Reshaping a nanobody against the acetylase RimI

This site asks a binder to cover greasy aromatic side chains while accommodating the charged groups scattered among them, which pay a price if buried without a partner. The target is the ribosomal protein S18 acetylase RimI from Verrucomicrobiota, and the binder is a nanobody. All structures and outcomes here are computed, and none has been measured at the bench.

Target sequence: MVDLVKVSLRAARDNDRSFGFAVKKAAMRPYIEPAWGWDEAFQVEYHRKGWVKQRPQIITLDGADIGTIEIVRGEIGFHLGEFYLFPAYQRQGIGLHLMTALLRDADAAGLPIRLEVFRVNPVQSLYLRCGFRVTGEFKTHYRMERAPMPAVQP

Starting nanobody: QVQLQESGGGLVQAGGSLRLTCALSERNPGIVELGWFRQPPGKEREFVASLRIRKGTTHYTDSVKGRFTISRDNAENTLYLQMNSLKTEDTAVYYCAAFGLYPSWDSDDDYYWGQGTQVTVSS

Predicted structure:
Amino acid sequence: MVDLVKVSLRAARDNDRSFGFAVKKAAMRPYIEPAWGWDEAFQVEYHRKGWVKQRPQIITLDGADIGTIEIVRGEIGFHLGEFYLFPAYQRQGIGLHLMTALLRDADAAGLPIRLEVFRVNPVQSLYLRCGFRVTGEFKTHYRMERAPMPAVQP
Amino acid sequence: QVQLQESGGGLVQAGGSLRLTCALSERNPGIVELGWFRQPPGKEREFVASLRIRKGTTHYTDSVKGRFTISRDNAENTLYLQMNSLKTEDTAVYYCAAFGLYPSWDSDDDYYWGQGTQVTVSS
Repeated sequence: MVDLVKVSLRAARDNDRSFGFAVKKAAMRPYIEPAWGWDEAFQVEYHRKGWVKQRPQIITLDGADIGTIEIVRGEIGFHLGEFYLFPAYQRQGIGLHLMTALLRDADAAGLPIRLEVFRVNPVQSLYLRCGFRVTGEFKTHYRMERAPMPAVQP
Repeated sequence: QVQLQESGGGLVQAGGSLRLTCALSERNPGIVELGWFRQPPGKEREFVASLRIRKGTTHYTDSVKGRFTISRDNAENTLYLQMNSLKTEDTAVYYCAAFGLYPSWDSDDDYYWGQGTQVTVSS
């Protein structure tokens, strides 16, 4: 049973890039490969370019690195990307815990949250439960958005 | 940036055949699916057929199943649409399309489109 109080975020360093790719591959290859195949060289290079442009934060559990999450706050809203957990840490409330924190920040700021998700990725159900709705349909992805909600007493 | 160039359209009698060709200007490992769409006169563009590059899986709209075959030549980086038993309802501008796995950093569109080729089926 995961102690959610011990879940935290730390800034990524340059030497975390290989960890970031490892967790993305572990989390996403099971969905990408059956649908479109997995080209390792392409995926590595795509990850490298993304890492140069914008780094995610590292998700830790009791000091151990278990995943990534990229949250970018702009003037008109938040963007959620690169949100991956190693499979051993999935479906244990960690994803919802982190989403709940993001939802509170977005509501306090009065800003929406936007994301893109592969159509084949079952994580969509979590986003729907968090109040996201589909706002764009592309061949491989949905674009989703959640409007901010008024403050609610804890 | 990949560019797509269609050819092979023209005028054909009902019952006849045509083979459309789409040349892709470069190999792009981020493109994972290729397709054909068509726009009949006075109608919106509609899906015809698609092919997943690495898996080889094909899909067809119901009205063309058994008559049209989508295929690809890896060596020539070329997509084909073999159209047999053509009907007047198949008259349209046909478009080749390519779809990326990930959206472009500077665009919300993961499609690349050709300019189209006219297919006219006479009775």

Residues are numbered sequentially along each chain, without an antibody numbering scheme. Each trial makes one or more swaps in the nanobody and is compared with the reference, the best design so far.

The first trial puts lysine in place of Arg52 in CDR2 and isoleucine in place of Pro103 in CDR3. The arginine hydrogen-bonds to the backbone of the target's Ala35 and rests on its Trp36, while the proline lies against its His141. The pair is predicted to impair binding severely. Neither new residue keeps a steady contact, and the nanobody's Leu101 and Tyr102 lose hydrogen bonds to the target's Thr140 and Lys24, respectively. Either swap could be responsible.

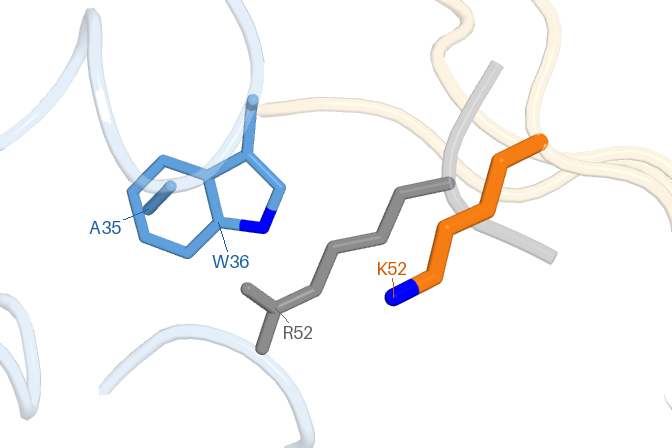
Lysine in place of Arg52, with the old side chain gray, the new one orange, and the target's Ala35 and Trp36 blue. The close-ups each come from a single predicted structure, whose polar contacts are dashed; the text goes by what most predictions agree on, which may be fewer bonds.

Next comes asparagine in place of Asp110, a CDR3 residue that leans on the target's Phe138. Affinity is expected to be greatly reduced. The asparagine finds no stable partner, the nanobody shifts, and several CDR2 contacts disappear. The two side chains are similar in shape, so the charge may help to settle this pose.

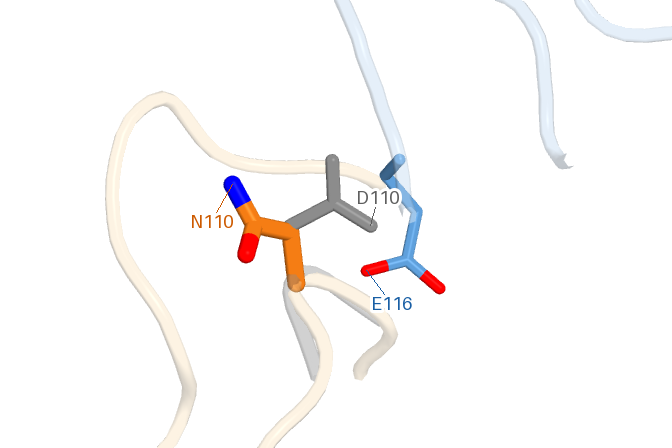
Asparagine in place of Asp110, with the target's Glu116 drawn and the old binder overlaid on the new pose.

The same asparagine is then paired with leucine in place of Lys55, which touches the target's Pro34 and hydrogen-bonds to the backbone of the target's Glu33. Predicted binding is essentially unchanged, and the reference stays. Leu55 settles on the target's Ala35 and Trp36, and Asn110 now hydrogen-bonds to its Thr140. The leucine seems to offset the asparagine's cost, perhaps by giving CDR2 a nonpolar foothold.

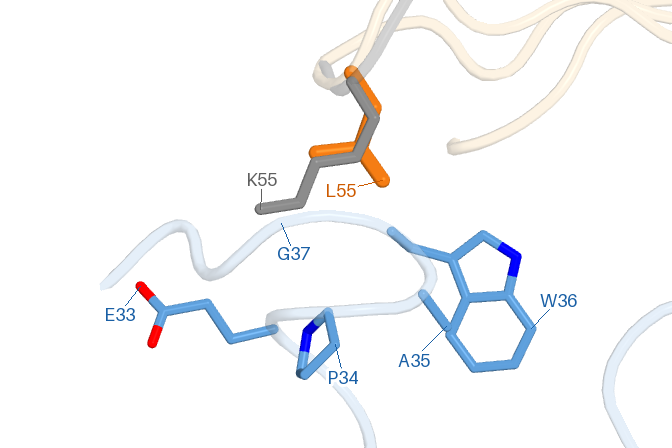
Leucine in place of Lys55, shown with the target's Glu33 through Gly37.

Isoleucine in place of Pro103, the neighbor of the target's His141, is now tested alone. It is predicted to diminish binding sharply. The isoleucine makes no lasting contact, and the same hydrogen bonds from Leu101 and Tyr102 vanish. Proline restricts the backbone, so its ring probably holds these adjacent residues in position.

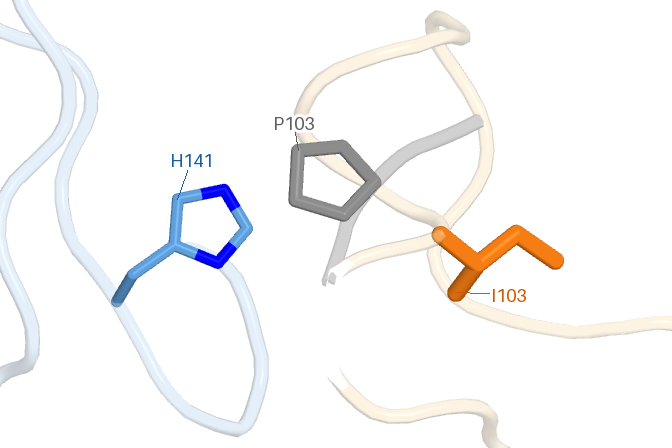
Isoleucine in place of Pro103, beside the target's His141.

In CDR1, serine goes in place of the nanobody's Glu33, which forms a salt bridge with the target's Lys139. The swap is expected to reduce affinity drastically. No reliable pose emerges, so the cause is uncertain, although serine has neither the reach nor the charge of glutamate.

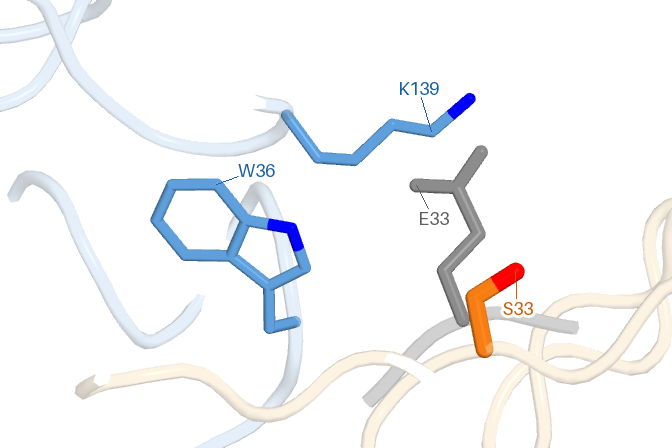
Serine in place of the nanobody's Glu33, with the target's Trp36 and Lys139.

Another trial combines serine in place of Gly30, which grazes the target's Phe42, with tryptophan in place of Phe99, which rests on its Lys139. Together they are predicted to impair binding badly. Both new residues keep those contacts, but the nanobody loses others: Pro29 with the target's Phe42, Arg52 with its Ala35 backbone, and Arg54's salt bridge with its Asp39. Added bulk at either position may displace the loops.

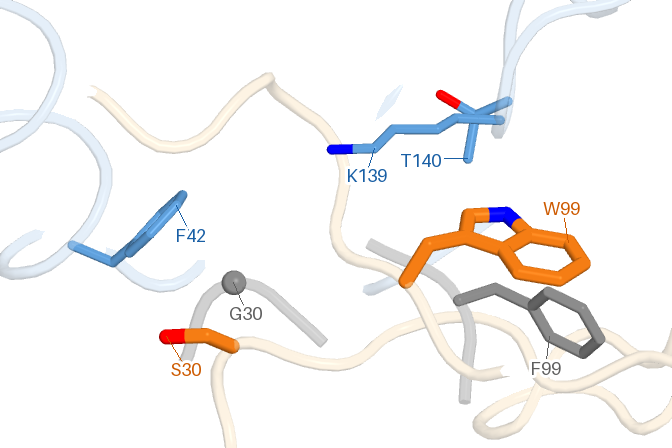
Tryptophan in place of Phe99 and serine in place of Gly30, with the target's Phe42, Lys139 and Thr140.

Aspartate is tried in place of Tyr111, a CDR3 residue that only brushes the target's Lys139. This is predicted to diminish binding. Asp111 does form a salt bridge with that lysine, but the pose moves, and the same contacts from Pro29, Arg52 and Arg54 are lost. One new charge pair apparently cannot repay losses elsewhere.

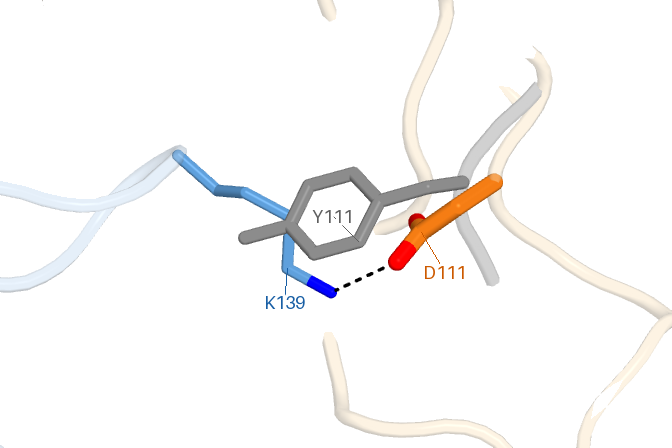
Aspartate in place of Tyr111, near the target's Lys139, with the old binder overlaid on the new pose.

Valine in place of Gly30 puts a branched side chain at the light contact with the target's Phe42. A steep reduction in affinity is expected, and the nanobody cannot be placed with confidence. CDR1 may need glycine's small size or backbone freedom, which would also fit the result with serine.

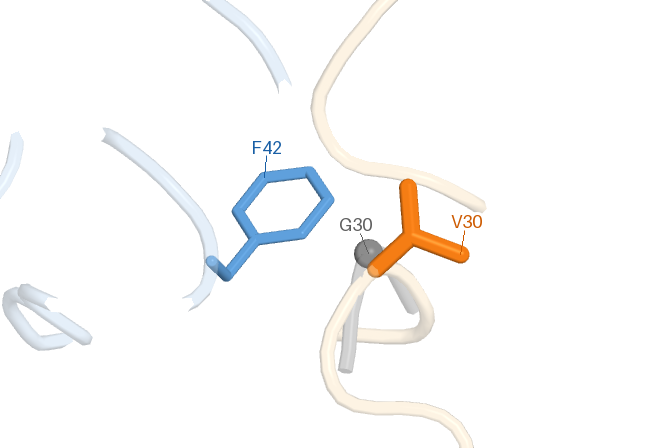
Valine in place of Gly30, beside the target's Phe42.

With leucine in place of Phe99, the ring resting on the target's Lys139 gives way to a smaller nonpolar group. The swap is predicted to leave binding about the same, and it is not kept. Leu99 touches the target's Lys139 and Thr140, suggesting that an aromatic ring is dispensable here.

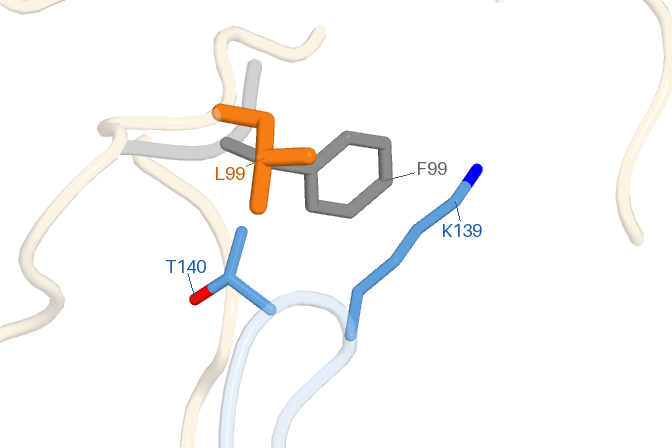
Leucine in place of Phe99, with the target's Lys139 and Thr140.

One position along, arginine goes in place of Gly100, which scarcely meets the target's Thr140. The swap is predicted to boost binding, and this design becomes the reference. Arg100 hardly touches the threonine either, so direct contacts do not explain the gain. An effect on loop shape or overall charge is possible.

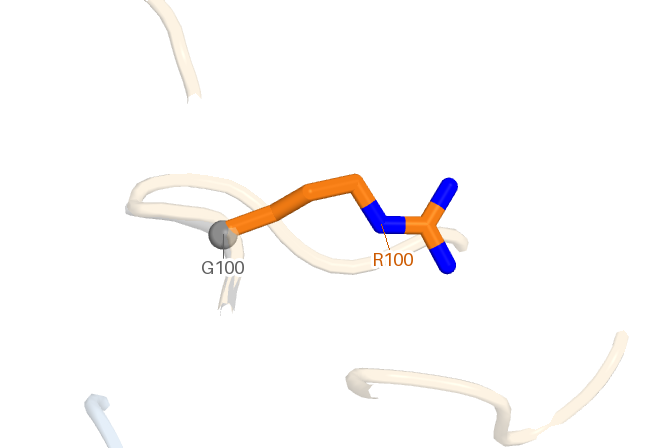
Arginine in place of Gly100, with no target residue close enough to be drawn.

On this background, leucine goes in place of both Lys55 and Phe99. The lysine contacts the target's Glu33 backbone, Pro34 and Trp36, and the phenylalanine its Lys139. The combination is expected to enhance affinity, and both swaps join Arg100 in the reference. Leu55 covers the target's Ala35 and Trp36, a plausible nonpolar match, while Leu99 stays on its Lys139. Neither is tested alone on this background, so the credit belongs to the pair. The nanobody's Glu33 loses its salt bridge, which suggests that this link is not essential.

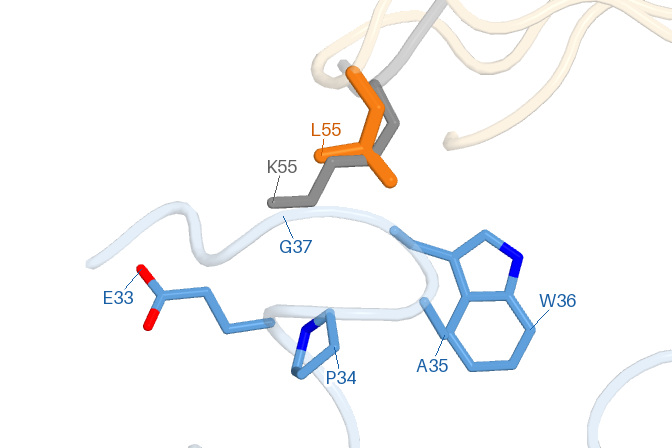
Leucine in place of Lys55, alongside the target's Glu33 through Gly37.

Isoleucine in place of Pro103 is next combined with asparagine in place of Asp110. In the current reference both old residues touch the target's Phe138, and the aspartate also contacts its Lys139, hydrogen-bonding to the backbone. Binding is predicted to be heavily impaired. In a shifted pose, Ile103 reaches the target's Lys24, Met28, Trp38 and Gln43, while Asn110 has no steady partner. Leu101 and Tyr102 again lose hydrogen bonds, consistent with a rearranged loop.

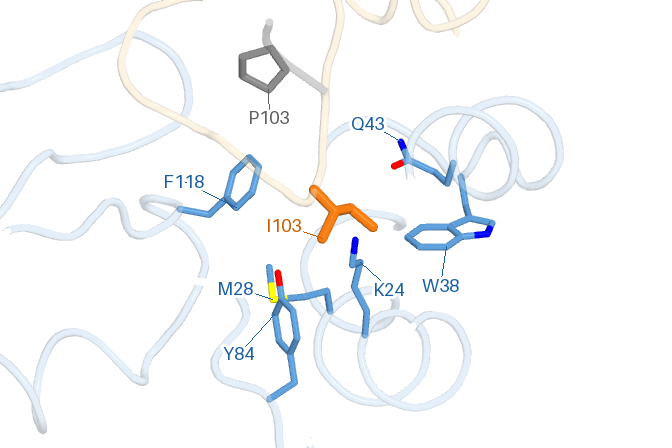
Isoleucine in place of Pro103, with target residues including Lys24, Met28, Trp38 and Gln43, and the old binder overlaid on the new pose.

A further trial puts leucine in place of the nanobody's Glu33, now only skimming the target's Trp36 and Lys139, and glutamine in place of Arg100, which grazes its Thr140. These swaps are expected to reduce affinity substantially. Leu33 rests on the target's Trp36 and Gln100 makes no steady contact, while Tyr102 lets go of the target's Lys24 and Pro103 of its Phe138. Either lost charge might unsettle CDR3.

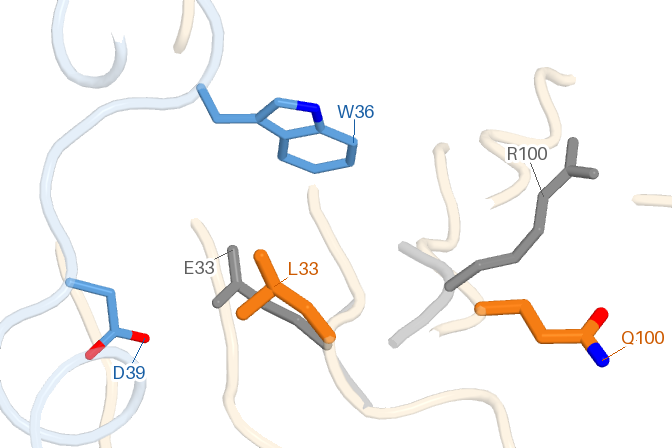
Leucine in place of the nanobody's Glu33 and glutamine in place of Arg100, with the target's Trp36 and Asp39, and the old binder overlaid on the new pose.

Isoleucine in place of Pro103 returns as a single swap, with the proline now lying on the target's Phe138. It is predicted to diminish binding greatly, and no dependable pose is found. The swaps carried forward do not appear to relieve the loop's need for proline.

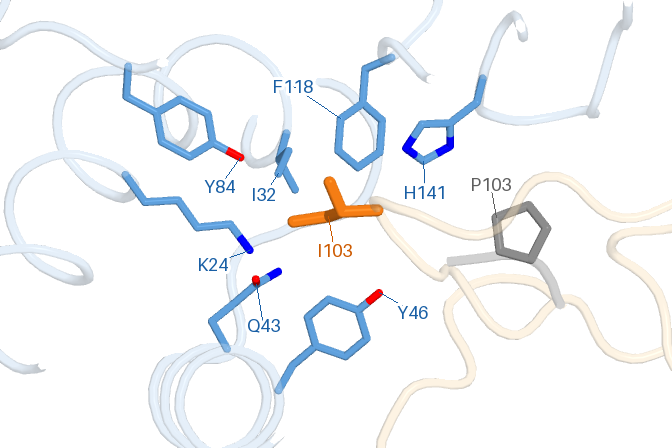
Isoleucine in place of Pro103, overlaid on the earlier pose among target residues including Tyr46, Phe118 and His141.

Then phenylalanine goes in place of Leu55, which covers the target's Ala35 and Trp36, and proline in place of Leu99, which touches its Lys139. The prediction is severely impaired binding. Without a trustworthy pose, contacts offer no explanation. The ring could crowd CDR2, or the proline could distort the base of CDR3.

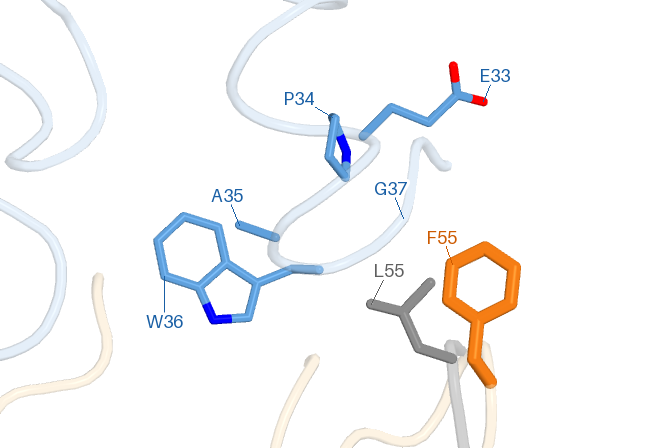
Phenylalanine in place of Leu55, overlaid on the earlier pose with the target's Glu33 through Gly37.

Aspartate in place of Arg100, which brushes the target's Thr140, is tried with leucine in place of Asp110, which contacts its Phe138 and Lys139. A large reduction in affinity is expected. Asp100 has no stable contact, and Leu110 keeps the target's Phe138 but cannot make aspartate's side-chain hydrogen bonds. Leu101 and Pro103 also lose contacts. The charge reversal, the lost polar group or both may be responsible.

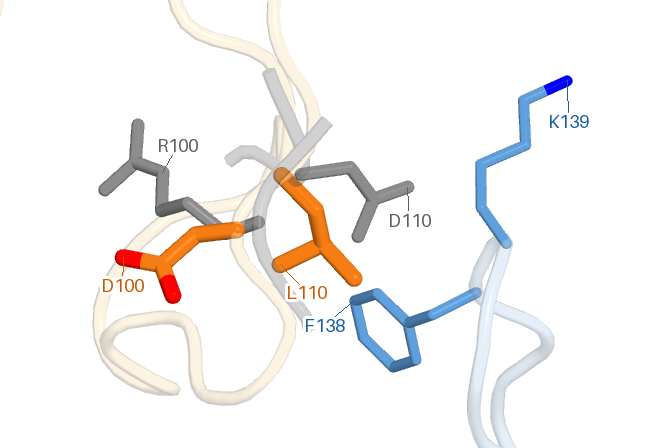
Leucine in place of Asp110 and aspartate in place of Arg100, with the target's Phe138 and Lys139.

The best design overall carries Leu55, Leu99 and Arg100. It is predicted to improve binding over the start, and its interface is modelled with confidence.

Final nanobody: QVQLQESGGGLVQAGGSLRLTCALSERNPGIVELGWFRQPPGKEREFVASLRIRLGTTHYTDSVKGRFTISRDNAENTLYLQMNSLKTEDTAVYYCAALRLYPSWDSDDDYYWGQGTQVTVSS

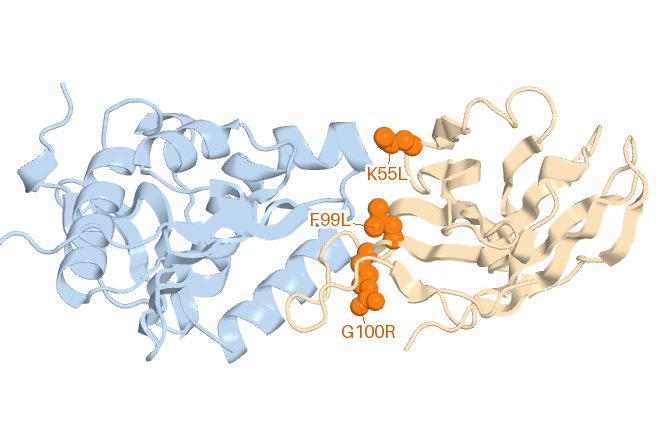
The final complex, with the target pale blue, the nanobody pale orange, and side chains that differ from the start as orange spheres.

Against this target, the predictions favor a CDR3 that combines nonpolar packing with well-placed polar groups. Leu101 covers the target's Trp36 and Phe118 and makes a backbone hydrogen bond to its Thr140. Tyr102 lies among the target's Phe42, Tyr46 and Phe118 while hydrogen-bonding to its Lys24 and Gln43. Pro103, Trp105, Asp108 and Asp110 gather around the target's Phe138, with Asp108 pairing with its Arg143 and Asp110 bonding to its Lys139 backbone. In CDR2, Arg52 reaches the target's Ala35 backbone and Arg54 its Asp39, while in CDR1, Pro29 and Val32 rest on its Phe42 and Trp36.

The predictions also favor leucine at the nanobody's positions 55 and 99 together, arginine at 100, and retaining Gly30, Glu33, Pro103 and Asp110. They argue against bulk at position 30, isoleucine at 103, and a new salt bridge that comes at the cost of contacts in the other loops.